Researcher: The surface this binder covers lies on a thioredoxin domain-containing protein from the Bacteroidota/Chlorobiota group. Its loops and helices form a hydrophobic patch with several acidic residues nearby.

The target sequence is MKKIMALVVLLVVFSQAPAQNQLIRKVKINDLMKIIDTSSVPLVVNFWASWCGPCIREIPWFEKSVAAFRDQKVKLLLVSMDFAEDYPKVIADFAKKNKYTSTIVWLDETNADLFCPKIDQQWDGAIPVTLMVNKKKNYRKFFGQQLPEERLLLELKALTAQ

The starting 71-residue minibinder is DEELEELEEEAAEAFEELEEEVEEIEENGASAAEIDALQKYMKKVDRRFRRLPGFDHNAFTRLVMRLMLFQ

Backbone model:
Amino acid sequence: MKKIMALVVLLVVFSQAPAQNQLIRKVKINDLMKIIDTSSVPLVVNFWASWCGPCIREIPWFEKSVAAFRDQKVKLLLVSMDFAEDYPKVIADFAKKNKYTSTIVWLDETNADLFCPKIDQQWDGAIPVTLMVNKKKNYRKFFGQQLPEERLLLELKALTAQ
Amino acid sequence: DEELEELEEEAAEAFEELEEEVEEIEENGASAAEIDALQKYMKKVDRRFRRLPGFDHNAFTRLVMRLMLFQ
Repeated sequence: MKKIMALVVLLVVFSQAPAQNQLIRKVKINDLMKIIDTSSVPLVVNFWASWCGPCIREIPWFEKSVAAFRDQKVKLLLVSMDFAEDYPKVIADFAKKNKYTSTIVWLDETNADLFCPKIDQQWDGAIPVTLMVNKKKNYRKFFGQQLPEERLLLELKALTAQ
Repeated sequence: DEELEELEEEAAEAFEELEEEVEEIEENGASAAEIDALQKYMKKVDRRFRRLPGFDHNAFTRLVMRLMLFQ
């Protein structure tokens, strides 16, 4: 009887918890660079925020297009540039509402002059931007603007080309 | 029409206002409360104008990124 009551309490706590289904990892730029530089699969890194209209318009076709390259093991990493006060709850709630299924991390940095050049020297802080890497093919390409779906598919073919 | 042009004028005025406030903060600093209020206002600007074809989203996101230094 006591063990059953404990199990029921645990289930109620989990079902009521404000915990999001996706934990959003907080990363510094050096942590993010380690993720990018050690990826064993082709990686698409998309920088976005919930306050960025063009960002949130493109994410659905990014998720669709990357899923079409599952056999080539392409992964999509969504790097949130949301304000610190919105981490983690606003970001997680937004992603859940919009049915994002890709991994999300939050970039805990404040100085774009310091972190942008580590991604690409031409990045001036505007979003959305995308970095594509494939370590096995020595491939690295930065896109400083929104990528329309047809352009994204062409670039994914290039990312995965033998 | 005329309604779209009025909305575009509102967006340009809001952007200019935001740019002036960010420049003031860059020169003179601001309290945490002032930074928070401006961030909330920037979210409202995005929500109001995110579908407006004439709104310069790239300039707006660069402006938000400049404010990040002070959060």

Modeller: Binder helices 2 and 3 cover the target's W51, M81, F83 and I127, and form salt bridges with its E85, D86 and D124. All structures and binding outcomes here are computed, not measured.

Researcher: What does V64F, in helix 3, do?

Modeller: It greatly reduces predicted binding. Valine rests against the target's W51 and F83, whereas the phenylalanine variant has no reliable placement. The ring probably needs more room than those aromatics leave.

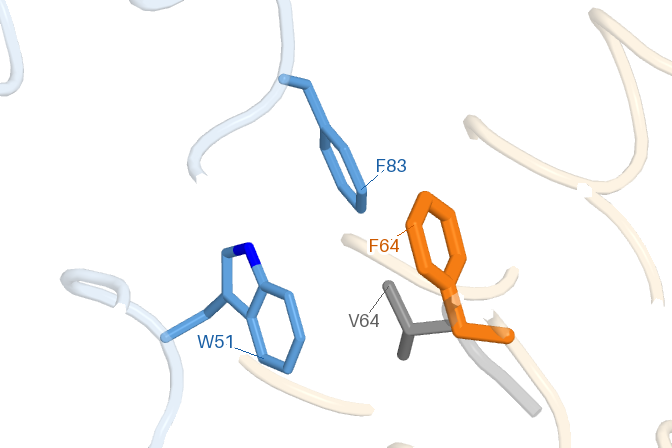
V64F beside target W51 and F83, with the old side chain gray, the new one orange and target residues blue. Here and below, any dashes link polar atoms that lie close in one sampled model; the description keeps to bonds found in a majority of the models.

Researcher: And Q71M, at the binder's tail?

Modeller: Predicted binding is reduced. Glutamine lies against target T110, while methionine moves to F83. Other binder residues gain contacts, so the interface offers no clear explanation.

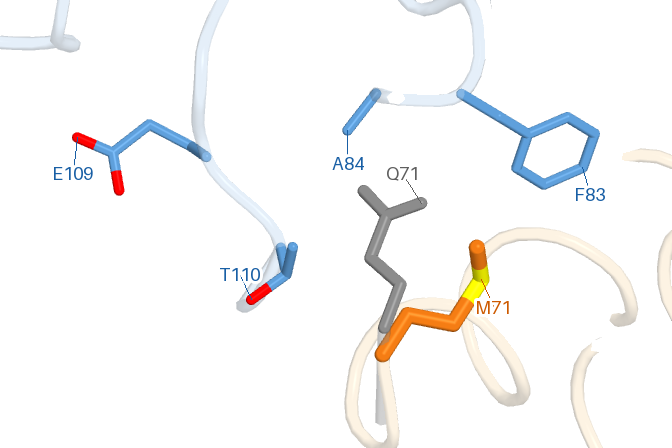
Q71M with target F83, A84, E109 and T110.

Researcher: How does Y41K, in helix 2, fare?

Modeller: It improves predicted binding and becomes the working design. Neither side chain keeps contact with the target. Lysine may suit this glutamate-rich helical binder better, but the contacts cannot establish that.

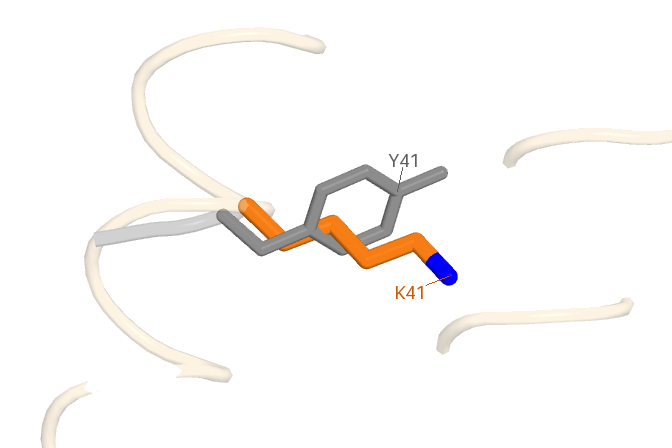
Y41K, with no target residue near enough to draw.

Researcher: What about K43D, in the same helix?

Modeller: Predicted binding is sharply reduced. Lysine lies along target F83 and forms a salt bridge with D86; with aspartate, no dependable bound arrangement emerges. A short, negative side chain likely loses that packing and repels the acidic patch.

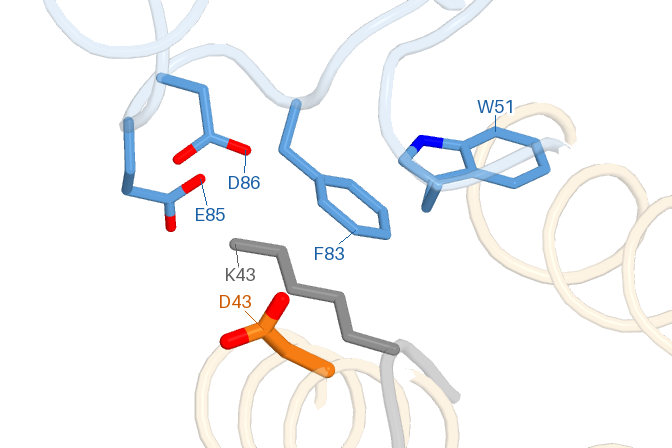
K43D with target W51, F83, E85 and D86.

Researcher: What happens with R62S, in helix 3?

Modeller: This mutation reduces predicted binding. Arginine touches target A126 and pairs with the charge of D124, while serine holds neither. The binder shifts, gaining some packing but losing hydrogen bonds to target G53, R57 and I127. That suggests the arginine helps orient the whole binder.

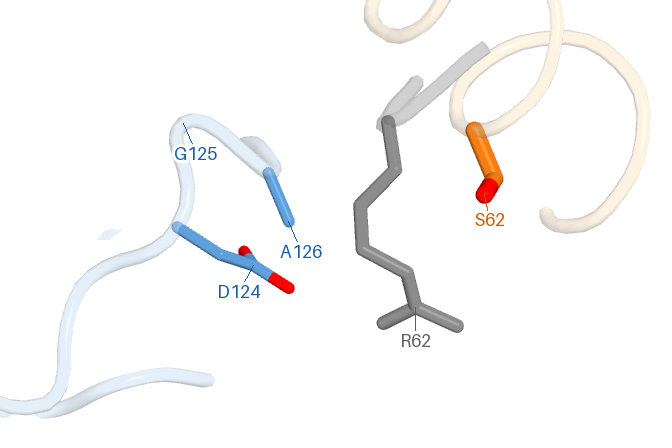
R62S with target D124, G125 and A126.

Researcher: And T61W, next door?

Modeller: Predicted binding is greatly reduced. Threonine fits against target W51 and I127 and hydrogen-bonds to the I127 backbone. The variant cannot be placed confidently, plausibly because tryptophan crowds a site suited to a small polar residue.

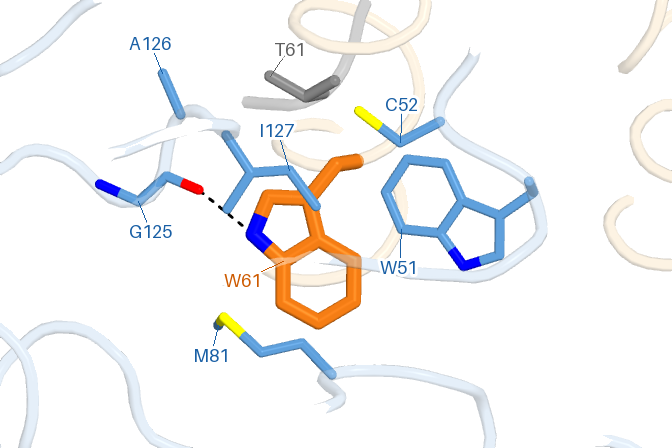
T61W with target W51, C52, M81, G125, A126 and I127.

Researcher: What does V64Y give?

Modeller: A large reduction in predicted binding. Valine's fit against target W51 and F83 gives way to an uncertain pose. Tyrosine presumably shares phenylalanine's problem of bulk.

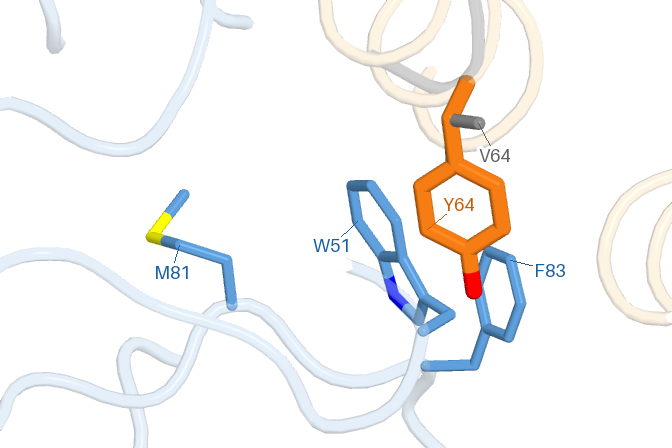
V64Y laid onto the earlier design's pose, with target W51, M81 and F83.

Researcher: How about L69K, near the end of helix 3?

Modeller: Predicted binding is improved, and L69K joins Y41K in the working design. Lysine keeps leucine's backbone hydrogen bond to target T110 and its contact with N111, and adds a salt bridge to D113. That charge pairing is the likely benefit. Elsewhere, binder R50 gains a hydrogen bond to the target's S50 backbone, and binder M65 reaches target W51.

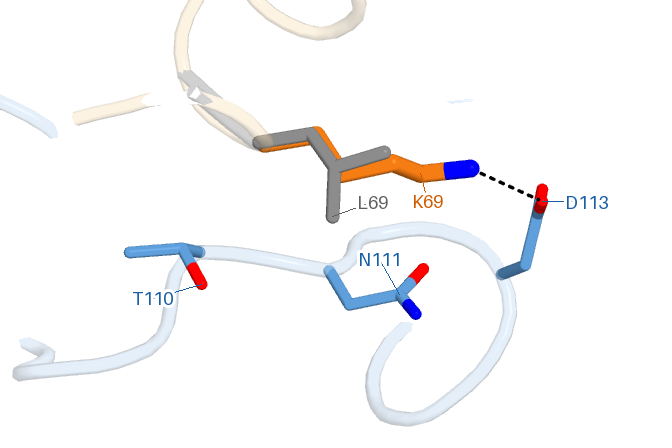
L69K with target T110, N111 and D113.

Researcher: What is the effect of F60M, also in helix 3?

Modeller: It strongly reduces predicted binding. Phenylalanine only grazes target W51, and methionine makes no lasting contact. Yet binder D46 and R50 lose hydrogen bonds to target S50, G53 and R57, so the ring may support the binder shape that presents those residues.

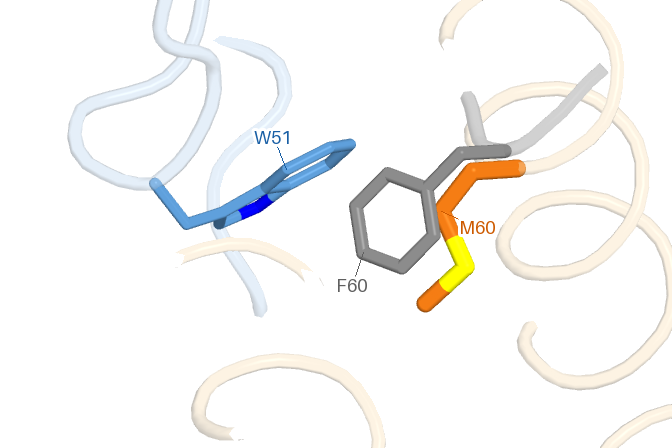
F60M with target W51.

Researcher: And D46T, in helix 2?

Modeller: Here predicted binding is greatly reduced. Both residues touch target W51, but the hydrogen bond moves from the target's G53 backbone to that of W51. Binder R50 also loses its hold on target G53 and R57. G53 sits at the start of a helix, where exposed backbone amides often favor a carboxylate, which may explain the preference for aspartate.

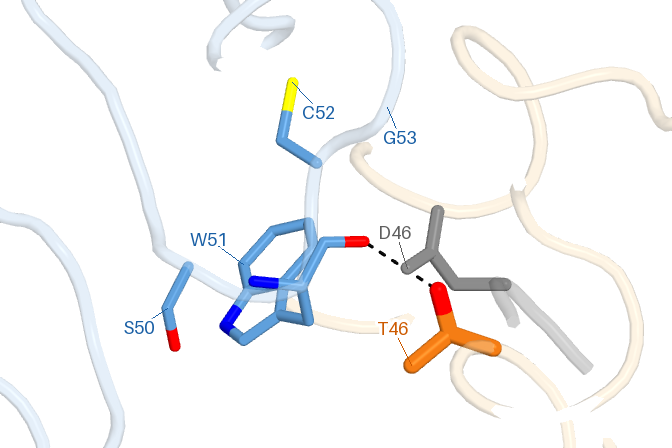
D46T with target S50, W51, C52 and G53.

Researcher: Where does M65A, in helix 3, leave things?

Modeller: With reduced predicted binding. Methionine spreads across target W51, M81, G125 and I127, while alanine reaches only G125. The shorter side chain probably leaves hydrophobic surface unfilled. Binder N58 and Q71 also lose contacts with target A126 and A84, respectively.

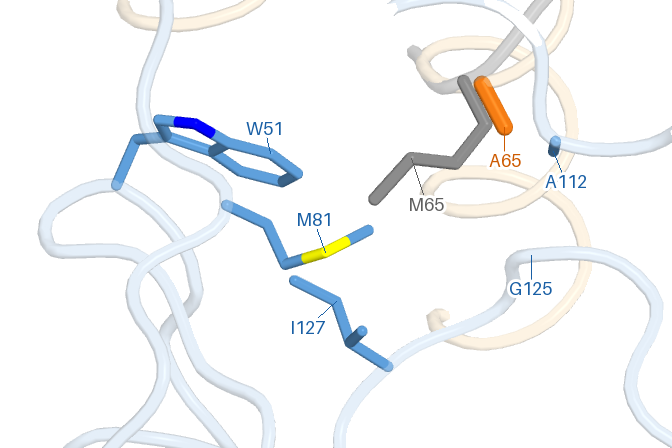
M65A with target W51, M81, A112, G125 and I127.

Researcher: What does V64F do in the current working design?

Modeller: Predicted binding is again sharply reduced, with no trustworthy pose to replace valine's packing against target W51 and F83. The added lysines do not seem to offset the crowding.

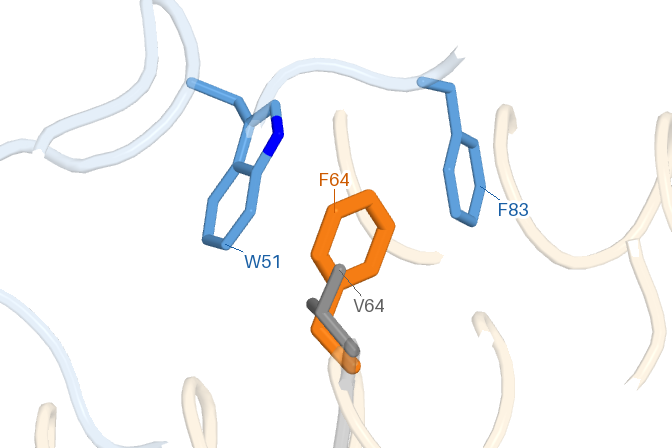
V64F with target W51 and F83.

Researcher: And F60L?

Modeller: It reduces predicted binding, though less severely than F60M. Leucine loses the light touch on target W51, and contacts rearrange elsewhere: binder K43 gains target W51 but loses its salt bridge to E85. Together, the two variants suggest that hydrophobicity alone cannot replace the ring's shape.

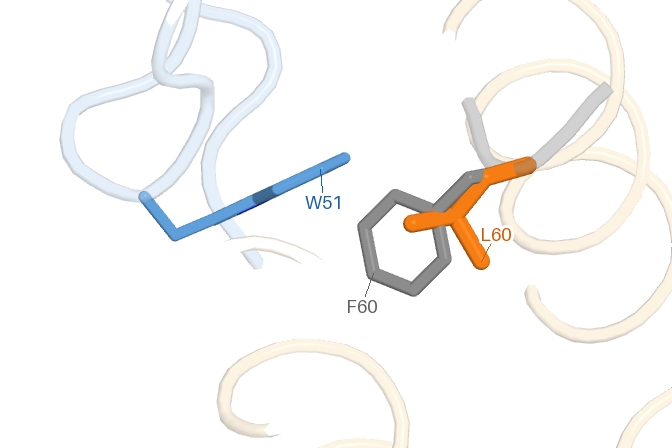
F60L with target W51.

Researcher: How does K40R, in helix 2, compare?

Modeller: Predicted binding is essentially unchanged, so K40 stays. Lysine has no persistent target contact in this comparison, and arginine merely brushes target E85 while keeping the same charge.

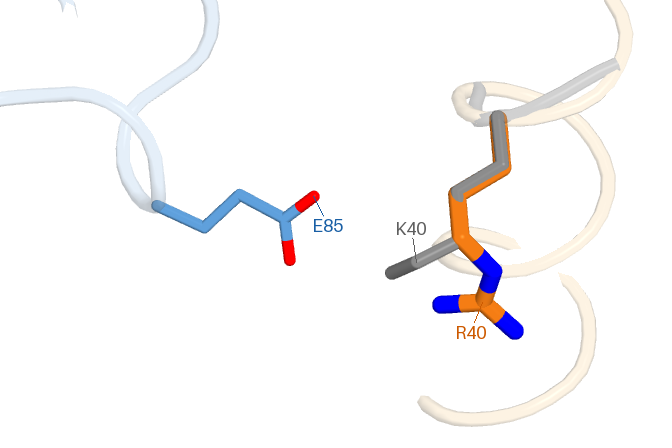
K40R with target E85.

Researcher: What about the same swap at another position, K69R?

Modeller: That leaves predicted binding about the same. Arginine preserves the contacts with target T110, N111 and D113 and adds a hydrogen bond to N111, to no evident benefit. The working design keeps lysine.

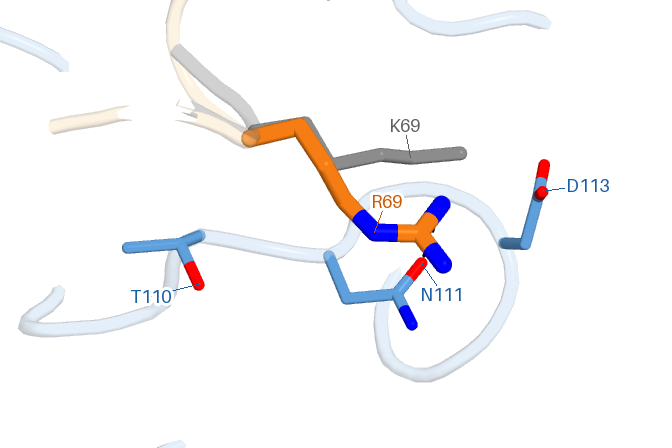
K69R with target T110, N111 and D113.

Researcher: And R50N, in the loop between helices 2 and 3?

Modeller: This variant has improved predicted binding and becomes the working design. Arginine touches target G53, bonds to the S50 backbone and uses its own backbone to bond to target R57. Asparagine gives up S50, nestles against both G53 and P54, and hydrogen-bonds to R57. A compact, neutral amide may sit more comfortably beside that positive residue. Other contacts shift too, with binder D46 reaching target C52 and binder R51 approaching the like charge of target R57, so the cause is uncertain.

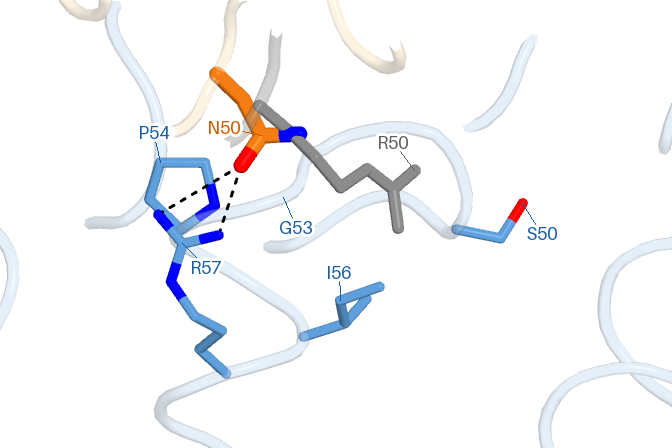
R50N with target S50, G53, P54, I56 and R57.

Researcher: What does K69T do?

Modeller: Predicted binding is reduced. Threonine hydrogen-bonds to the target's T110 backbone but lacks lysine's N111 packing and D113 salt bridge, and binder M65 loses target I127. This supports a preference for a long, positive side chain.

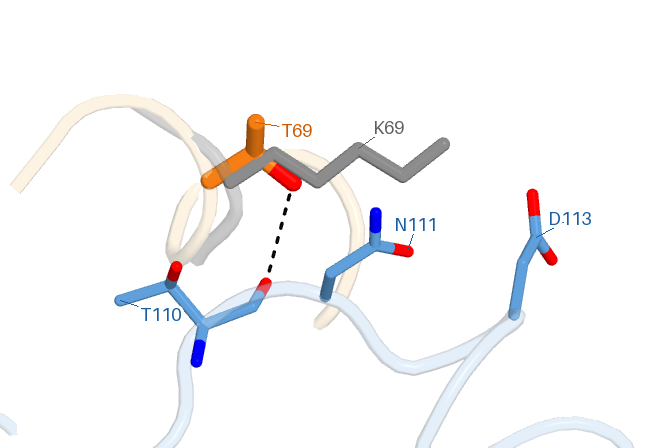
K69T with target T110, N111 and D113.

Researcher: And K69R, now that the binder carries N50?

Modeller: Predicted binding is effectively unchanged, and lysine stays. Arginine loses the backbone bond to target T110, adds a hydrogen bond to N111 and retains the D113 salt bridge. Either positive residue seems to serve.

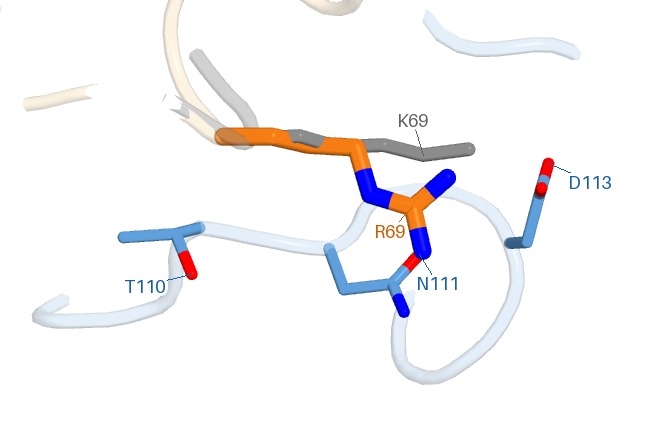
K69R with target T110, N111 and D113.

Researcher: How does V64K fare?

Modeller: It greatly reduces predicted binding. Valine sits against target W51 and F83, while the lysine variant finds no convincing placement. All the replacements here are larger than valine, which points to limited space, and lysine probably adds the cost of burying a charge.

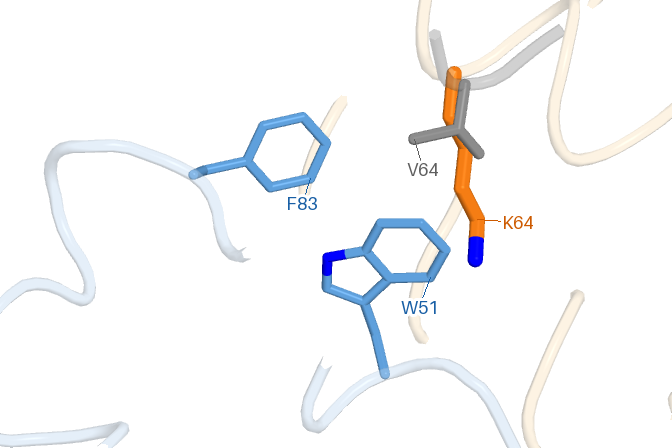
V64K with target W51 and F83.

Researcher: Which design ranks best overall?

Modeller: The one carrying Y41K, R50N and L69K. Its predicted binding is greatly improved over the start, and its interface is modelled with confidence.

Its sequence is DEELEELEEEAAEAFEELEEEVEEIEENGASAAEIDALQKKMKKVDRRFNRLPGFDHNAFTRLVMRLMKFQ

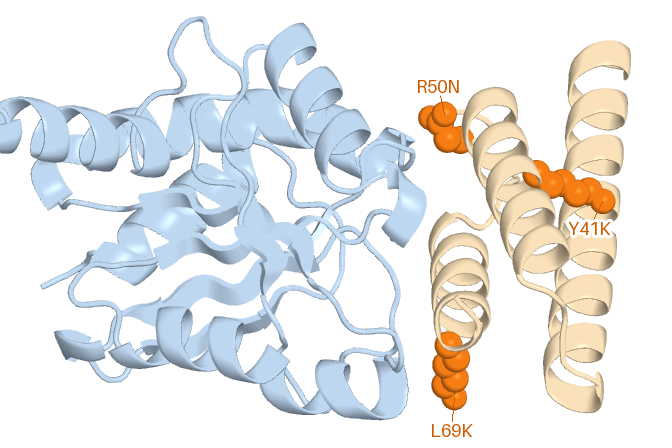
The final complex, with the target pale blue, the binder pale orange and the side chains changed by Y41K, R50N and L69K as orange spheres.

Researcher: What does this target want from a binder?

Modeller: Over the hydrophobic patch, the predictions favor a close fit from helix 3: small T61 bonding to the target's I127 backbone, compact V64 against target W51 and F83, and long, nonpolar M65 reaching target M81 and I127. Aromatic F60 is preferred despite its modest direct contact, and K41 is favored without any.

Around that core, they favor long, positive side chains facing acids: binder K43 with target D86, R62 with target D124, and lysine or arginine at 69 with target D113. Near the target's G53, P54 and R57, they favor aspartate at binder position 46 and neutral asparagine at 50.

They argue against extra bulk at binder positions 61 and 64, an acid at 43, short side chains at 62, 65 and 69, threonine at 46, methionine at 71, and losing the ring at 60.